Designing a minibinder against a Rhizobium Rap1a immunity domain protein

The target is a Rap1a immunity protein domain-containing protein from Rhizobium, and the sequence here may cover just one domain.

Target sequence: MRVAGLVLTCLAMMTTTASAARADGMTVADFLAESHVNPKFLAAIGGAADGVRTMNVYLEVTRKQQKSFCIPPDLGLVPEQTREIAERYLRTHPDDAAKPSGLYALVVIYAYADAFPCRQARHRSERP

The binder has 63 residues and three helices.

Starting sequence: MFTLKELEEGFDYFKKNPDSKEAILIIASLYGEFRELFEDDDSEEAKELYKKFKDFFDKVFND

In silico complex, binder last:
């Protein structure tokens, strides 16, 4: 009889703690997870990617600014692939995963920079 | 979650540095999200945010 009461108490504490951690709103991690069942969120992932990729090129061509990331020009990325790139980035950047979901717009830029670095690192390494 | 208020808060934060490449890229990303999430939203709040994005990009494209 007393053992059943202890198990129930421990389970309730674990559930309460997880709920309290999410009370402040949706995080970037939550947004990406929900995109598996919410097609508007998956579309938003694609929209953010299209916006940043277009502007990345525009600023290089018109203002001679160095690109922030270098996706190969013939590489098509569908929204699910961008989500996978962002999720990979977030496994090594948990502080970014915990940011409010509206800041996914910033995360996608860093995730692309991590996955598709520009050749500056190669140029610095080409001393021989 | 992705509410108009959240998108506007992000826009207002990053527009403080309108000459920054990073800020411009982030605002372009926010606009992409806004279009997919609120494209059919007729509210005055959505119209006002659309105008804020448009005014920002008009400046970017005219520099």
């Amino acid at each position: 009889m007393r053992v059943a009461g202890l198990v129930l108490t421990c389970l309730a504490m674990m559930t309460t703690t997880a709920s309290a951690a999410r009370a402040d709103g949706m995080t970037v991690a939550d947004f990406l997870a929900e995109s598996h069942v919410n097609p508007k969120f998956l579309a938003a992932i694609g929209g953010a990617a299209d916006g940043v990729r277009t502007m990345n090129v525009y600023l290089e061509v018109t203002r001679k600014q160095q690109k922030s990331f270098c996706i190969p020009p013939d590489l098509g990325l569908v929204p699910e692939q961008t989500r996978e790139i962002a999720e990979r980035y977030l496994r090594t950047h948990p502080d970014d995963a915990a940011k409010p979901s509206g800041l996914y717009a910033l995360v996608v830029i860093y995730a692309y920079a991590d996955a598709f670095p520009c050749r500056q690192a190669r140029h610095r390494s080409e001393r021989p | 979650m992705f509410t108009l208020k959240e998108l506007e808060e992000g826009f207002d934060y990053f527009k403080k540095n309108p000459d920054s490449k990073e800020a411009i890229l982030i605002i372009a990303s926010l606009y992409g999200e806004f279009r997919e999430l609120f494209e059919d939203d007729d509210s005055e709040e959505a119209k006002e945010l659309y105008k804020k994005f448009k005014d920002f990009f008009d400046k970017v494209f005219n520099d």

The target's site is mostly helical. It combines small residues (Ala44, Ala48, Ala105), larger hydrophobic ones (Met55, Leu103, Leu106, Ile109) and the positively charged Lys40 and Arg63. All structures and binding effects here are computed, not measured. Each trial edits the running best, initially the starting design.

1. Problem: Is D19N+I26T+F61Y worth making? Solution: Probably, yes; a large gain in binding is predicted. On the binder's second helix, the smaller Thr26 keeps target Leu106 and trades Ile109 for Ala105. Binder Tyr61 meets target Met55 and Tyr58 as phenylalanine did, and loop position 19 still has no lasting contact. Binder Glu22 and Val60 also pick up target Leu106 and Met55, respectively. Less bulk at position 26 may help the helix settle, though no edit is isolated. All three carry forward.

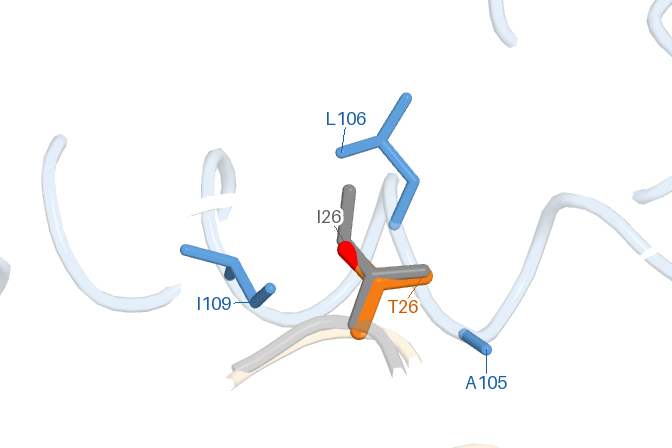
I26T beside target Ala105, Leu106 and Ile109, with the old side chain gray, the new one orange and target residues blue. The close-ups each come from a single predicted structure, whose polar contacts are dashed; some don't hold up in repeat predictions, and the text doesn't count them.

2. Problem: How does Y61F affect recognition of the target? Solution: Predicted recognition is essentially the same. Either ring on the binder's third helix lies against target Met55 and Tyr58, so the hydroxyl seems dispensable. This points to the other trial 1 edits, more plausibly I26T at the interface, as the source of that gain. The binder keeps Tyr61.

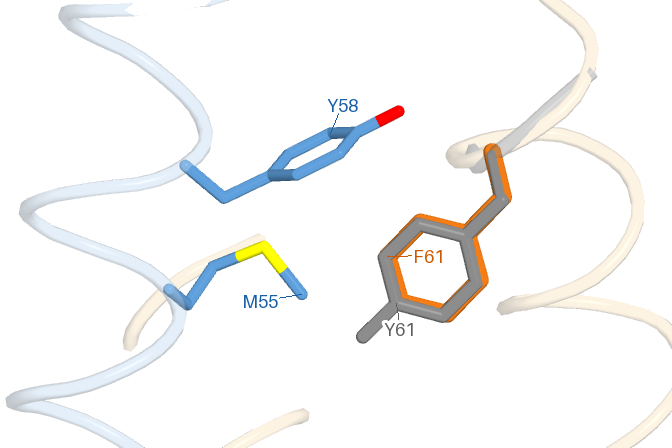
Y61F beside target Met55 and Tyr58.

3. Problem: Does D63E improve binding, or is it a liability? Solution: Neither; it is predicted to be neutral. The binder's terminal Asp63 forms a salt bridge with target Arg63, which the longer glutamate only grazes. That bridge apparently contributes little, and the running best stands.

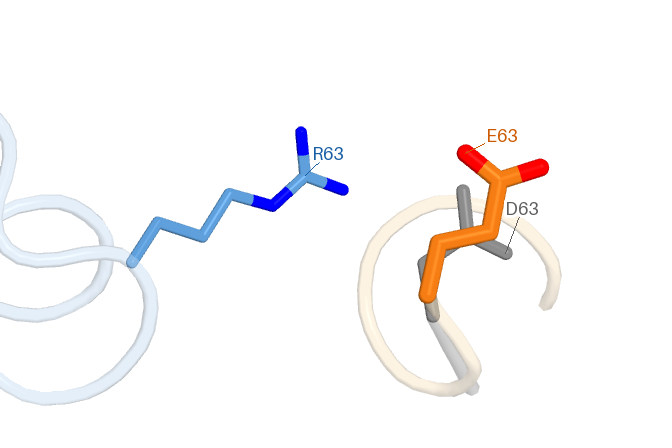
D63E beside target Arg63.

4. Problem: Is L25M+E36Q+Y61F worthwhile? Solution: Probably not; binding is predicted to fall sharply. Binder Met25 keeps most of leucine's contacts but exchanges target Leu59 for Phe69. Binder Gln36 loses glutamate's hold on target Lys40, Ala43 and Ala44, while the ring at 61 nearly leaves the surface. Since Y61F alone is neutral, the two second-helix edits are the likelier causes. None is kept.

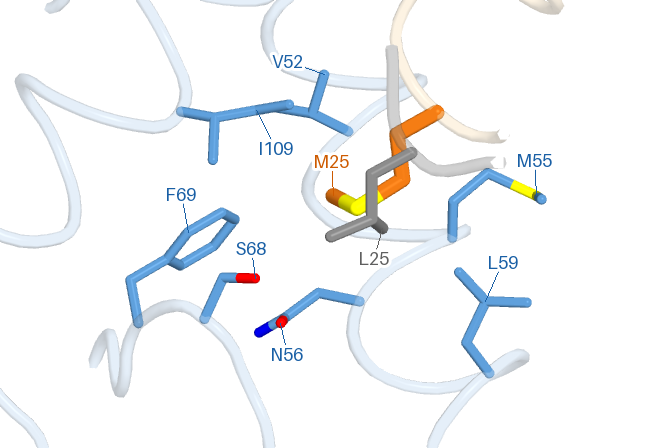
L25M among target Val52, Met55, Asn56, Leu59, Phe69 and Ile109.

5. Problem: What does G10H do to recognition? Solution: Recognition is predicted to improve. Gly10, on the binder's first helix, has no lasting contact, whereas histidine reaches target Gly102 and Leu103, probably filling unused space. Binder Glu33 also shifts from target Ala44 to Ala105, hydrogen bonding to its backbone. G10H joins the running best.

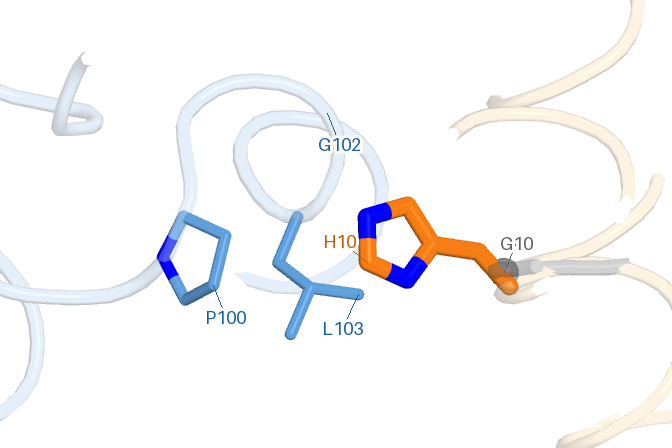
G10H beside target Pro100, Gly102 and Leu103.

6. Problem: Does F2L+D12E+D63S help or hinder binding? Solution: Neither, by prediction. Binder Leu2 retains target Gly102 but gives up phenylalanine's contacts with Phe31 and Ser101. Binder Ser63 loses the salt bridge, and position 12 stays off the interface. Both ends of the binder seem tolerant, but these edits are not adopted.

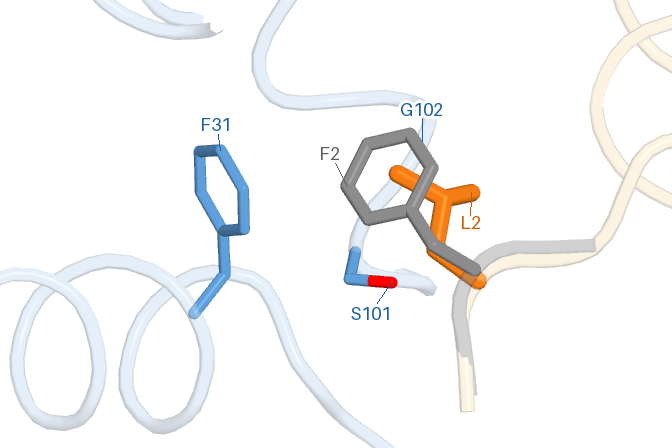
F2L beside target Phe31, Ser101 and Gly102.

7. Problem: Is F14T+L30A+Y61E worth adopting? Solution: Probably not; a large drop in binding is predicted. Binder Thr14 loses target Leu103, binder Ala30 hardly reaches target Ala105, and binder Glu61 leaves target Met55 and only brushes Tyr58. Removing three large hydrophobic side chains likely thins the interface too much, though their separate costs are unknown. The running best stands.

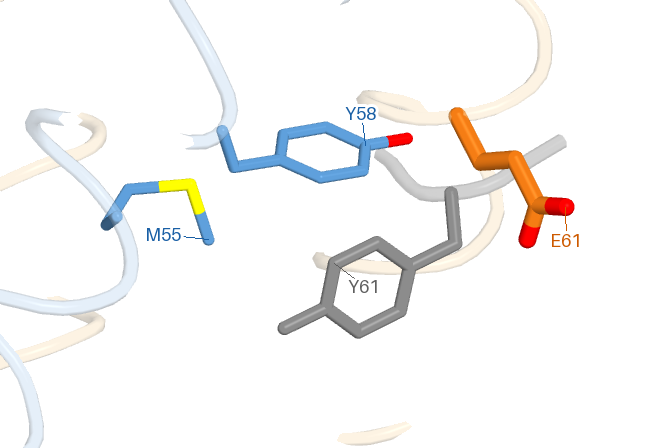
Y61E beside target Met55 and Tyr58.

8. Problem: How does recognition respond to E22W+L30Y+V60F? Solution: It is predicted to suffer greatly. Binder Trp22 adds target Ser68 and Ile109 but loses glutamate's hydrogen bond to Tyr110. Binder Tyr30 abandons target Ala105 to bond with the Gly102 backbone, and binder Phe60 spreads onto target Tyr58 and Leu59. Meanwhile, binder His10 loses target Leu103, and binder Lys21 loses target Gln65 and Gln66. The extra bulk may displace established contacts, and the edits are dropped.

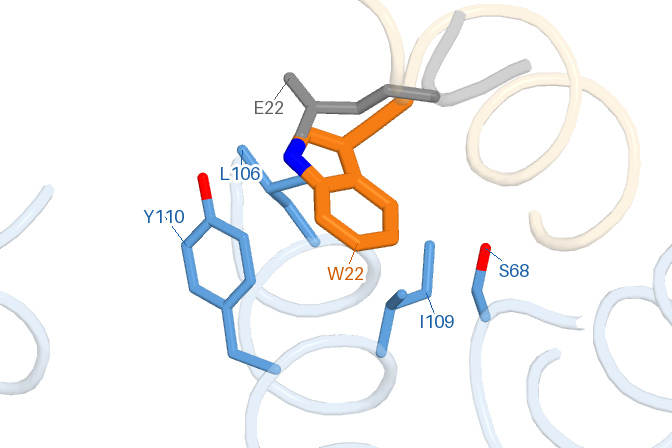
E22W beside target Ser68, Leu106, Ile109 and Tyr110.

9. Problem: Is H10W+L30K+D63N an improvement or a liability? Solution: It is a large predicted liability. Binder Trp10 retains histidine's partners, and Asn63 loses a bridge that already seems expendable. Binder Lys30 swaps packing against target Ala105 for a hydrogen bond to the Gly102 backbone. A charge in that nonpolar spot is a plausible cause, although tryptophan's bulk may contribute. Nothing carries forward.

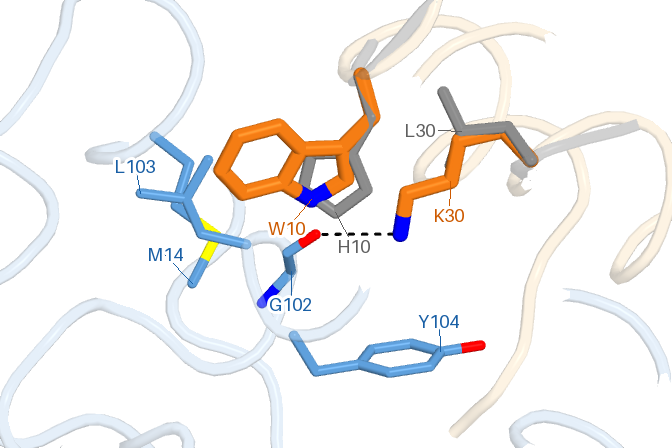
H10W+L30K near target Gly102, Leu103 and Tyr104, with the old binder laid onto the new pose.

10. Problem: Is D58N worth making? Solution: Not for binding; no real change is expected. Neither side chain at this third-helix position engages the target steadily, which probably explains why removing the charge matters little. The binder keeps Asp58.

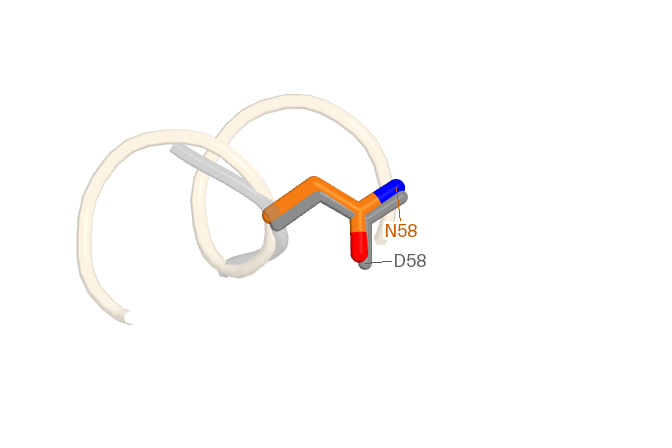
D58N, with no target residue close enough to draw.

11. Problem: What is the effect of E22D+L25F+S29L on recognition? Solution: Predicted recognition suffers badly. In the running best, Glu22 bonds to target Tyr110, Leu25 nestles among target Val52, Met55 and Ile109, and Ser29 bonds to the backbone of target Ala105. The edited binder cannot be placed reliably, so its contacts are unknown. Crowding at positions 25 and 29 is one possible reason. The edits are discarded.

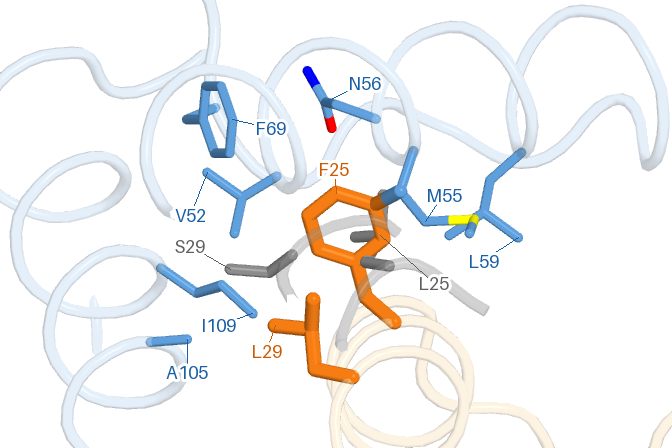
L25F+S29L among target Val52, Met55, Leu59, Ala105 and Ile109.

12. Problem: Does E36D strengthen binding or weaken it? Solution: It greatly weakens predicted binding. Binder Glu36 rests against target Ala43 and Ala44 and makes a backbone hydrogen bond with target Lys40. With aspartate, no dependable arrangement emerges. The charge is unchanged and the side chain is one carbon shorter, so lost reach or aspartate's poorer fit in helices may be responsible. The binder keeps Glu36.

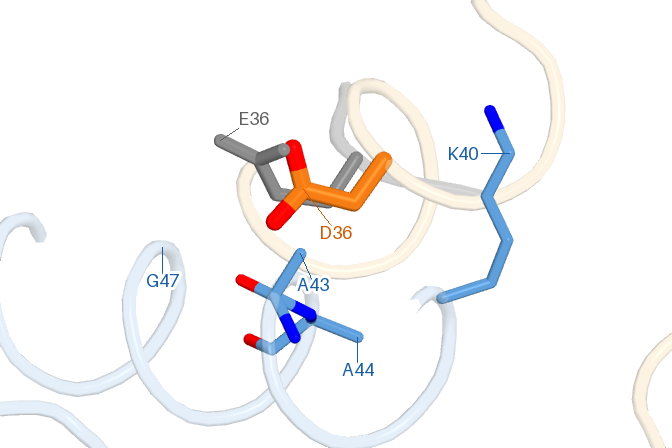
E36D beside target Lys40, Ala43, Ala44 and Gly47.

13. Problem: Is S29A worthwhile? Solution: Probably not; binding is predicted to fall steeply. Binder Ala29 still touches target Ala48 but loses both packing and the backbone hydrogen bond at Ala105. Binder Thr26 also parts from target Ala105 and Leu106. The serine hydroxyl appears to hold the second helix in position, and it stays.

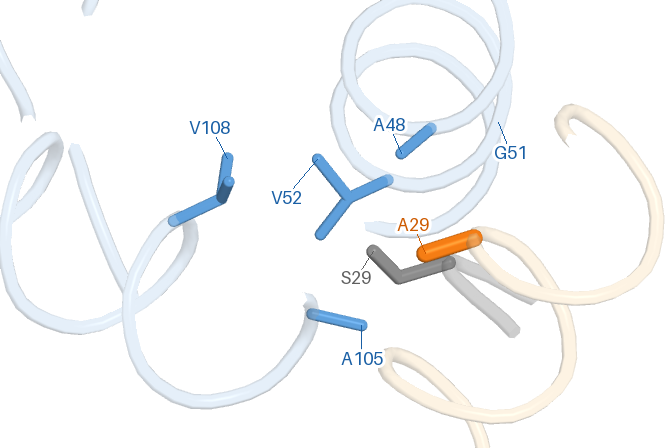
S29A among target Ala48, Gly51, Val52, Ala105 and Val108.

14. Problem: How does A28H+L37G+V60Y affect recognition? Solution: Recognition is predicted to suffer severely. Beforehand, binder Ala28 fits against target Gly51 and Met55, binder Leu37 covers target Lys40, Phe41 and Ala44, and binder Val60 meets target Met55 and Arg63. The new placement is too uncertain to interpret. The rings may crowd the surface, while glycine removes a packing side chain and may loosen the helix. None is kept.

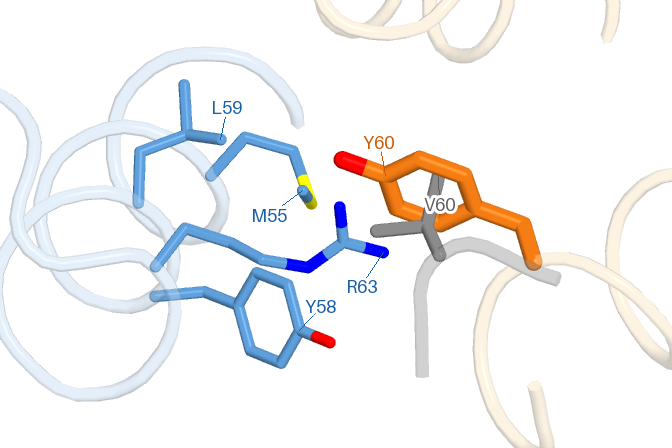
V60Y beside target Met55, Tyr58, Leu59 and Arg63.

15. Problem: Does F2L+E33I+E39K improve binding, or is it a liability? Solution: It improves predicted binding. Binder Ile33 gives up glutamate's hydrogen bond but sits against both target Ala48 and Ala105, a patch that should suit a nonpolar side chain. Binder Leu2 keeps target Phe31 and Gly102 while losing Ser101, and loop position 39 stays unengaged. With F2L also present in neutral trial 6, E33I is the likeliest contributor, though it is not tested alone. All three carry forward.

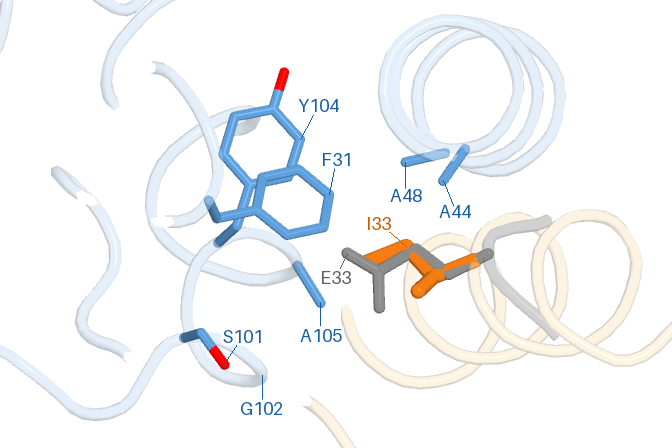
E33I among target Phe31, Ala44, Ala48, Tyr104 and Ala105.

16. Problem: Is S29L+I33M+Y61M worth adopting? Solution: Probably not; a large loss of binding is predicted. The running best's Ser29 and Ile33 meet target Ala105, and its Tyr61 meets target Met55 and Tyr58, but the variant has no trustworthy placement. Leucine lacks serine's hydroxyl, so the result fits trial 13, although either methionine could add to it. The running best stands.

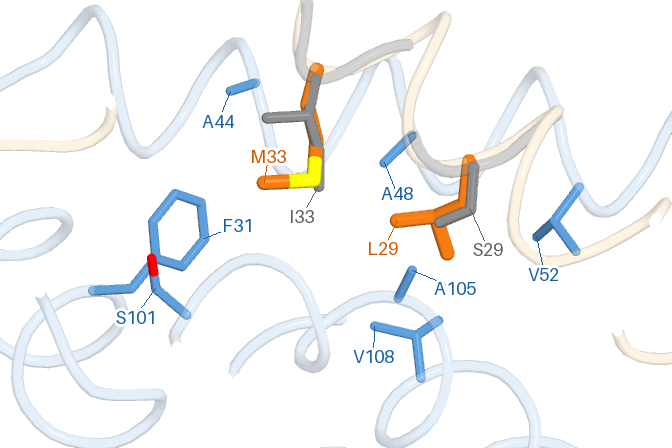
S29L+I33M among target Ala44, Ala48, Val52, Ala105 and Val108.

17. Problem: What does K21Y+E22M+Y61W do to recognition? Solution: Predicted recognition suffers. Binder Tyr21 gains target Leu59 and Arg63 but loses lysine's hydrogen bond to the Gln66 backbone. Binder Met22 trades target Leu106 for Ile109 and loses the bond to Tyr110. Binder Trp61 keeps target Tyr58 but leaves Met55. The new packing apparently does not repay these losses, and the edits are dropped.

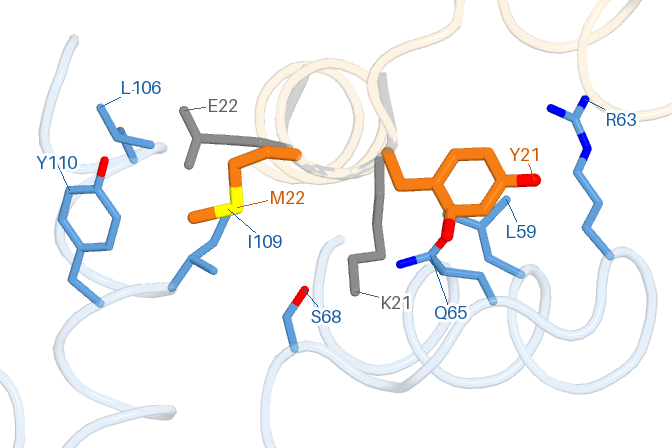
K21Y+E22M beside target Leu59, Arg63, Gln65, Leu106, Ile109 and Tyr110.

The overall best comes from trial 15 and carries F2L+G10H+D19N+I26T+E33I+E39K+F61Y. It is predicted to bind far better than the start, and its interface is modelled with confidence.

Final sequence: MLTLKELEEHFDYFKKNPNSKEAILTIASLYGIFRELFKDDDSEEAKELYKKFKDFFDKVYND

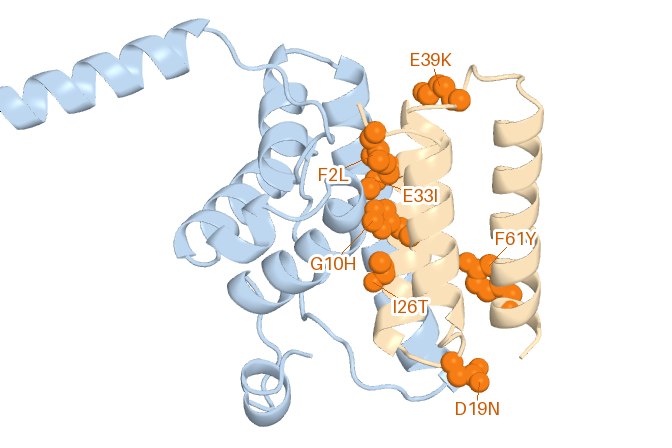
The final complex, with the target pale blue, the binder pale orange and side chains that differ from the start as orange spheres.

The predictions favor a binder whose second helix fits closely against the target's alanine-rich surface. Single edits give the firmest guidance: keep serine at 29 to bond with the backbone of target Ala105, glutamate at 36 against target Ala43 and Ala44, and histidine at 10 to reach target Gly102 and Leu103.

Combined edits suggest, less firmly, compact residues at binder positions 26 and 28, leucines at 25, 30 and 37, isoleucine at 33, and hydrogen-bonding side chains at 21 and 22. Position 61 accepts phenylalanine or tyrosine against target Met55 and Tyr58, while 2, 12, 58 and 63 appear tolerant. The predictions disfavor removing the hydroxyl at 29 or shortening 36 and, more tentatively, placing charge at 30, stripping hydrophobic contacts or adding large rings along the second helix.